Side-chain swaps in an antibody Fv directed at a DUF3850 protein

The target is a DUF3850 domain-containing protein from Providencia. The site considered here is built mainly from strands, together with neighbouring loops and a short stretch of helix.

Target sequence: MKNSETKNIQIGFDPAAPENVDYSISSHLVRHHDLKIAPKYFNRIISGEKTAEIRRNDRDFRSGDMMTLREFRSIIQTYPNHPAARYTGRTVGCCITDVVIVNEVFPDLLRGKPELVMLSFHVIHING

Starting Fv: VH: EVTLKESGPALVKPTQTLTLTCTFSGFSASSGDFYVGWIRQPPGKALEWLANINFFVYKSYNPSLKNRLTISKDTSKNQVVLTMTNMDPVDTATYYCARIKTLFFAVWGQGTMVTVSS VL: DIQMTQSPSSLSASVGDRVTITCLASEDIYSLLAWYQQKPGKAPKLLIYAASKLQSGVPSRFSGSGSGTDYTLTISSLQPEDFATYYCQQYLNLPLTFGGGTKVEIK

Backbone model:
């Protein structure tokens, strides 16, 4: 299980930052997450129509973290060995700008349910 | 409702450093919707992207100008500052700041004309 | 770097004409393209993003289409306030790059 949806936290340089300014100051505070995203939502993010994601809070998401959203075709619609199943190769790099714990907003509705977060973000770069 | 306004000197001598300030309202430098860029336009010519800065101070620069540009924000004043070193007459242009969505420029300031001459 | 080539560089048209402006990218940009209108002495104004999506408050006579490397801005019935210069911009990759502009003049 290479990608347990919960974790791929990396500390590293922001690839969009110049060498002499912000990345060296914040390099030990910059965290990276790798996440799958369905083609429908990937397209809405890169078009500018979608600016937030709802995820299980299965890792330590923080404002200021980077996330790479990797476009991934649903396995339900393809057989496991089909060549087009899995990653398409398209990615989008996003900076998380806010984290809201949804269960704390609606405690009467969500008490005892898995913890969900809403991640607001900016697009920093696209690799298509 | 969202507005941006550029300010800075109208005339700069060659080799001097240009400092431009973008003052904005309708969004805050301390909020997650802060994402601002700078673009310039020489008289009668096309637009050229310069630099972007977001809420968490992730910065990007046009590589052709990278060694000359510095972008920063002043959260207390709701301002973005662009500094460009070693000005030359070819840098004569109108300079704009703009609010970014994804990587396009949704709302532009009015622009400020900067002339570089002796 | 992705180069954007606009054509024509200028055109003359009358009120009521259908106007078509072309933008060609040096490589596939996957519809990550914006169109701007700029009147003399004014800042650019966003018209269209994602190649075909109309920005709020922009009249419906403006439309965008295209895919791959070839993109088109269309004004279905030119109005007096549409005489301006139009720019395309790709936002697939940094550096962000603009087309050279198409000036639409009154005939």

Every structure and outcome below reflects how a computational model sees the interface, and none was measured in a laboratory. Numbering is sequential along each chain. Binder residues are marked HC (heavy chain) or LC (light chain), and unmarked residues belong to the target. Each design is made from, and compared with, the best design so far.

The swap HC L103→Q, in CDR-H3, is disfavored by the calculation. It replaces a hydrophobic side chain with a polar amide, but neither this design nor the start can be placed reliably on the target, so no contact explains the result.

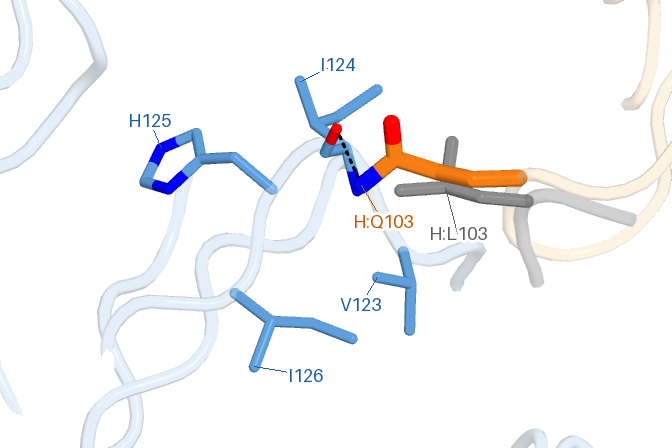
HC L103→Q near target V123, I124, H125 and I126, with the old side chain in gray, the new one in orange and target residues in blue. Dashes in these pictures mark polar contacts in a single prediction; the text counts only contacts that most of the models share.

The combination HC N54→T/HC F56→S/LC A50→H is expected to reduce affinity. It removes an amide and an aromatic ring from CDR-H2 and adds bulk to CDR-L2. The binding mode remains uncertain, and the three effects cannot be separated.

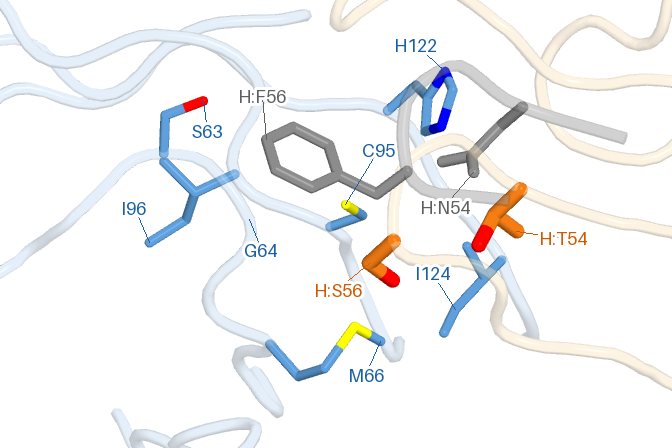
HC N54→T/HC F56→S near target S63, G64, C95 and H122.

Made alone, HC F56→W is also disfavored. The larger aromatic ring does not settle the Fv into a defined position, which leaves the structural cause unknown.

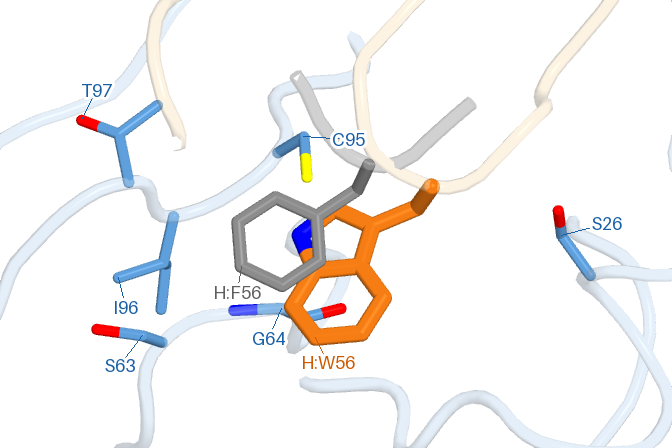
HC F56→W near target S63, G64, C95 and T97.

The CDR-H2 pair HC V57→H/HC Y61→V is expected to enhance affinity greatly, and both swaps are carried forward. The Fv now adopts a well-defined pose, in which HC H57 lightly brushes D22 and S24 and HC V61 forms a backbone-to-backbone hydrogen bond with N20. Both face the same target loop, suggesting a better fit along it, although neither swap can be credited alone.

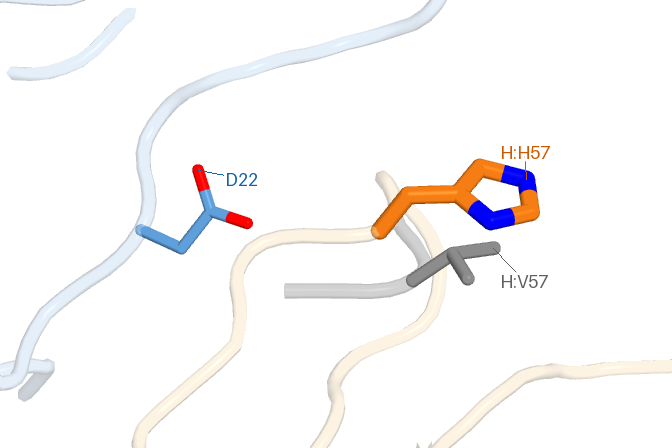
HC V57→H beside target D22.

The calculation strongly disfavors HC S60→W/HC V61→Q/HC T102→S. Before the swaps, HC S60 grazes N20, V21 and I124, HC V61 bonds to N20, and HC T102 rests on V123; afterwards, the pose is no longer reliable. Tryptophan may crowd the loop, and serine lacks a methyl group that could help cover V123.

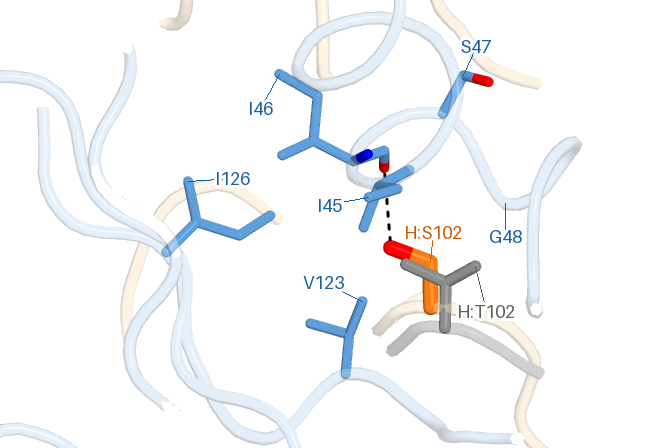
HC T102→S near target S47, G48 and V123.

For HC N54→D/HC L103→N/LC Y91→T, a large reduction in affinity is expected. In the best design so far, HC N54 lies against H122 and hydrogen-bonds to it, HC L103 packs against V123 and I126, and LC Y91 bonds to the backbone of S47. The variant has no dependable pose, plausibly because it alters polar and hydrophobic contacts at once.

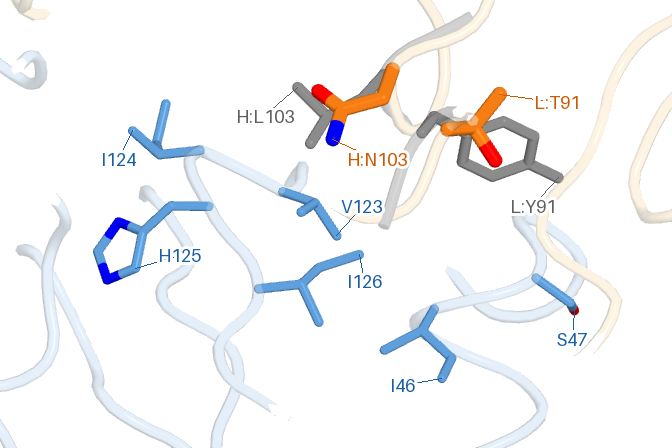
HC L103→N/LC Y91→T, laid onto the earlier pose, near target S47, V123 and I126.

The single swap HC F55→V is favored and is carried forward. Phenylalanine makes no consistent contact, whereas valine lightly touches T97 and H122. Nearby, HC G32 gains a backbone hydrogen bond to H122, while HC N54 stops packing against that residue. Removing the ring may let CDR-H1 settle closer to the target.

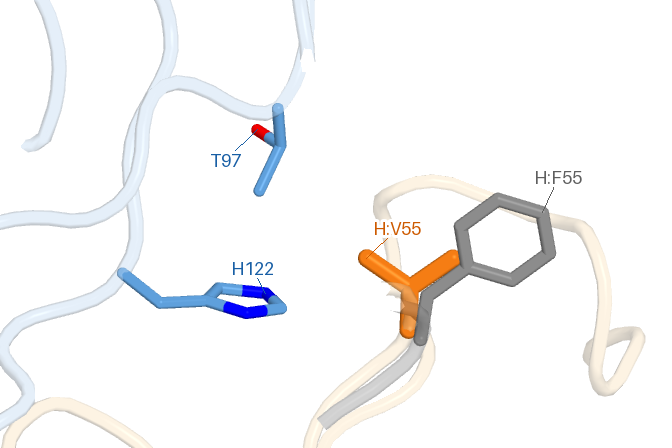
HC F55→V near target T97 and H122.

In CDR-H1, HC G32→V/HC D33→Q leaves predicted affinity essentially unchanged and is not kept. HC V32 preserves the backbone bond to H122 and adds packing on T97, while HC Q33, like the aspartate, only grazes H122. HC L103 also gains contact with I124, so added contacts do not necessarily improve a design.

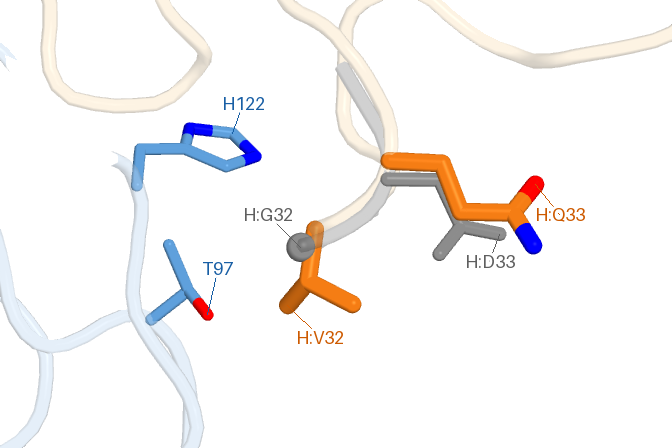
HC G32→V/HC D33→Q near target T97 and H122.

The pair HC V61→I/LC L92→P is expected to reduce affinity. Isoleucine keeps the backbone bond to N20, and proline, like leucine, makes only marginal contact around I126. The losses lie elsewhere: the hydrogen bonds from HC K66 to the E19 backbone and from LC Y91 to the S47 backbone, and the packing of HC T102 on G48. Proline may distort CDR-L3 and displace the adjacent tyrosine, though this design does not isolate it.

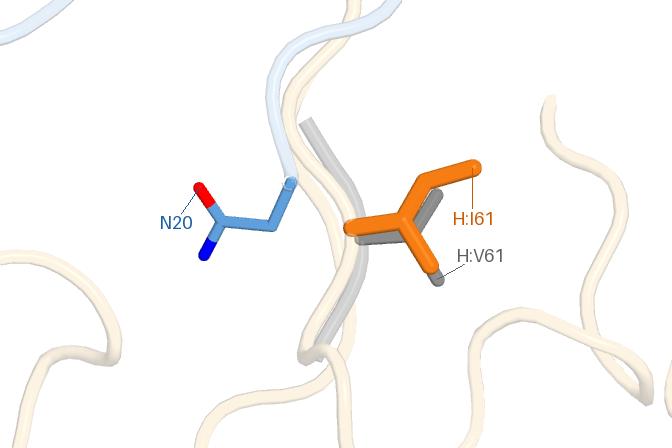
HC V61→I beside target N20.

LC Y91→P is strongly disfavored by the calculation. Tyrosine hydrogen-bonds to the backbone of S47, and with proline the Fv cannot be positioned with confidence. Proline cannot donate a hydrogen bond and also restricts the loop, so either property could be responsible.

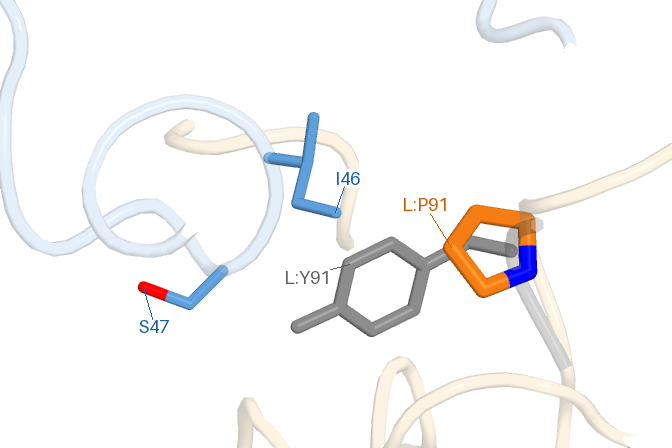
LC Y91→P, laid onto the earlier pose, near target I46 and S47.

With HC L103→I/LC Y30→F/LC L92→R, affinity is expected to fall sharply. HC I103 keeps the contact with V123 but no longer packs against I126. LC F30 skims R90 as tyrosine does, and LC R92 trades a slight touch on I126 for a hydrogen bond to the G128 backbone. Leucine's shape may therefore matter as well as its hydrophobicity, but the light-chain swaps could also contribute.

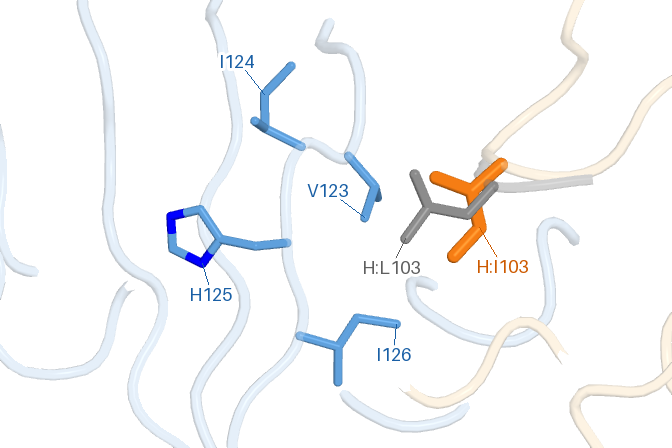
HC L103→I near target V123, I124, H125 and I126.

HC V55→L/HC S60→V/HC V61→Y is expected to enhance affinity and becomes the best design so far. HC L55 packs against T97 and HC V60 against Y23, where their predecessors make only glancing contacts with the target. The restored HC Y61 brushes D22 and S24 and gives up the bond to N20. Also lost are the backbone bond between HC K59 and D22, the bond from HC K66 to E19, and the packing of LC L94 on N20. The new nonpolar contacts seem to outweigh these losses. Valine at HC 61 is dispensable in this setting, which suggests, without proving, that HC H57 matters to the earlier gain.

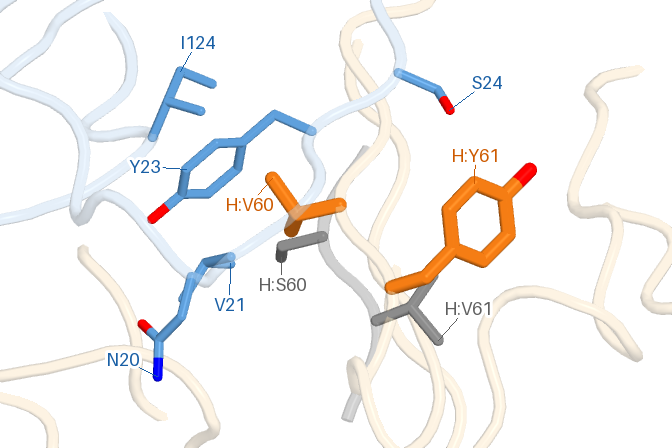
HC S60→V/HC V61→Y near target N20, V21, Y23 and S24.

The calculation disfavors HC T102→D. Threonine lies against G48 and V123, whereas aspartate only skims G48. HC Y35 stops packing on V123 and shifts its hydrogen bond from that residue's backbone to the backbone of I124, and HC L55 leaves T97. New packing of HC N54 on H122 and HC K59 on D22 does not compensate. A carboxylate is probably ill suited to this largely nonpolar spot.

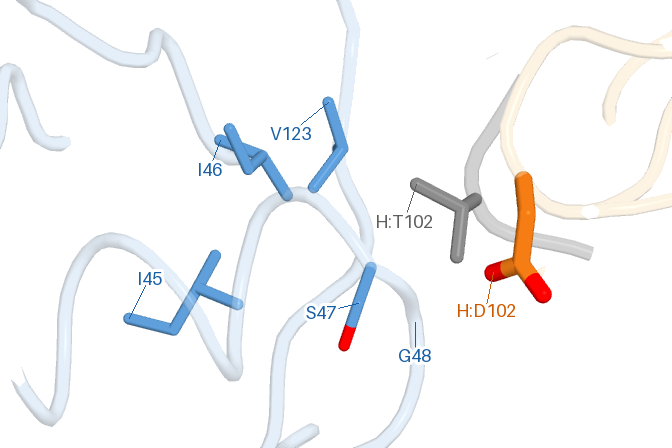
HC T102→D near target S47, G48 and V123.

HC K101→R makes no appreciable difference to expected affinity, so lysine stays. Lysine has no lasting contact with the target, and arginine only just reaches G48. HC K59 gains packing and a backbone bond with D22, and HC Y61 a backbone bond with N20, without evident benefit.

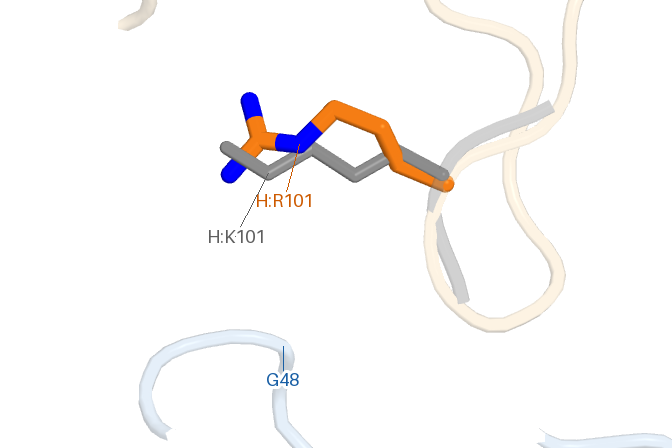
HC K101→R beside target G48.

HC F56→E is expected to reduce affinity greatly. The phenyl ring covers S63, G64, C95 and T97, and with glutamate no reliable pose remains. A flexible, charged side chain is probably a poor substitute for a flat ring on this uncharged patch.

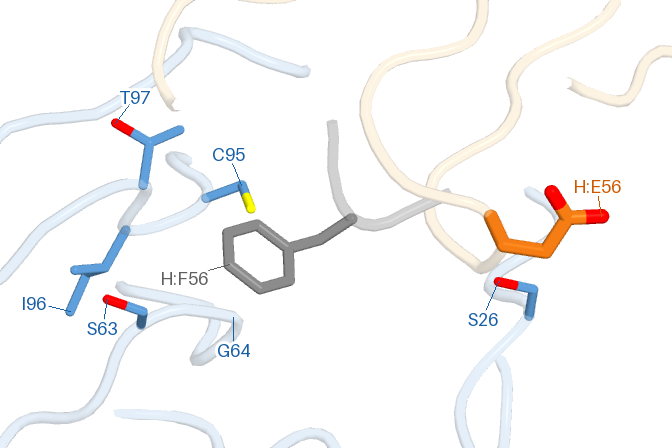
HC F56→E, laid onto the earlier pose, near target S63, G64, C95 and T97.

The pair HC G32→Y/HC V60→A is disfavored. HC Y32 packs against T97, D98 and S120, and the backbone hydrogen bond at this position moves from H122 to T97. HC A60 loses Y23 and merely brushes N20 and V21. Elsewhere, HC K59 gains packing and a backbone bond with D22, while LC A50 parts from S47. The lost packing may outweigh what tyrosine adds, although either swap could be the cause.

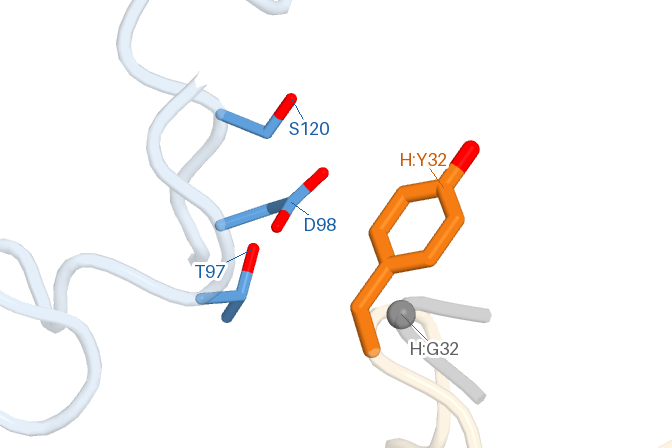
HC G32→Y near target T97, D98 and S120.

The best design overall differs from the start by HC F55→L/HC V57→H/HC S60→V and is expected to have much higher affinity.

Its sequence: VH: EVTLKESGPALVKPTQTLTLTCTFSGFSASSGDFYVGWIRQPPGKALEWLANINLFHYKVYNPSLKNRLTISKDTSKNQVVLTMTNMDPVDTATYYCARIKTLFFAVWGQGTMVTVSS VL: DIQMTQSPSSLSASVGDRVTITCLASEDIYSLLAWYQQKPGKAPKLLIYAASKLQSGVPSRFSGSGSGTDYTLTISSLQPEDFATYYCQQYLNLPLTFGGGTKVEIK

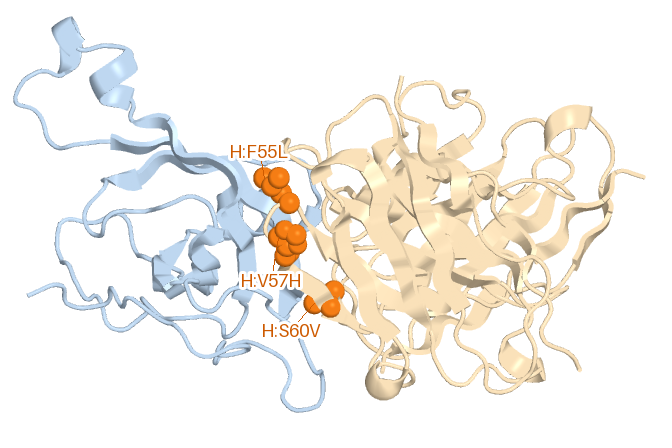
The whole final complex, with the target in pale blue, the binder in pale orange and the side chains that differ from the start as orange spheres.

Against this target, the predictions favor a binder that covers the strands with aromatic and aliphatic side chains. In CDR-H2, HC F56 lies over G64 and C95, with leucine at HC 55 against T97, valine at HC 60 against Y23 and histidine retained at HC 57. In CDR-H3, the preferred residues are threonine at HC 102, against G48 and V123, and leucine at HC 103, against V123, I124 and I126. Hydrogen bonds from HC N54 and the HC G32 backbone to H122, and from LC Y91 to the S47 backbone, accompany this packing.

Other modelled contacts are untested by swaps. HC Y58 sits among I25, V30, M66, C95 and I124, HC Y35 rests on H122 and V123, and LC L32 and LC L94 add nonpolar contacts. HC K66 and LC K53 form salt bridges with D22 and E49, respectively.

The predictions weigh most clearly against acidic residues at HC 56 and HC 102 and against proline at LC 91. Every design that replaces HC L103 is also disfavored, though most carry other swaps. Overall, they favor keeping these central contacts and fitting moderately sized hydrophobic side chains beside them over simply adding contacts at the edge.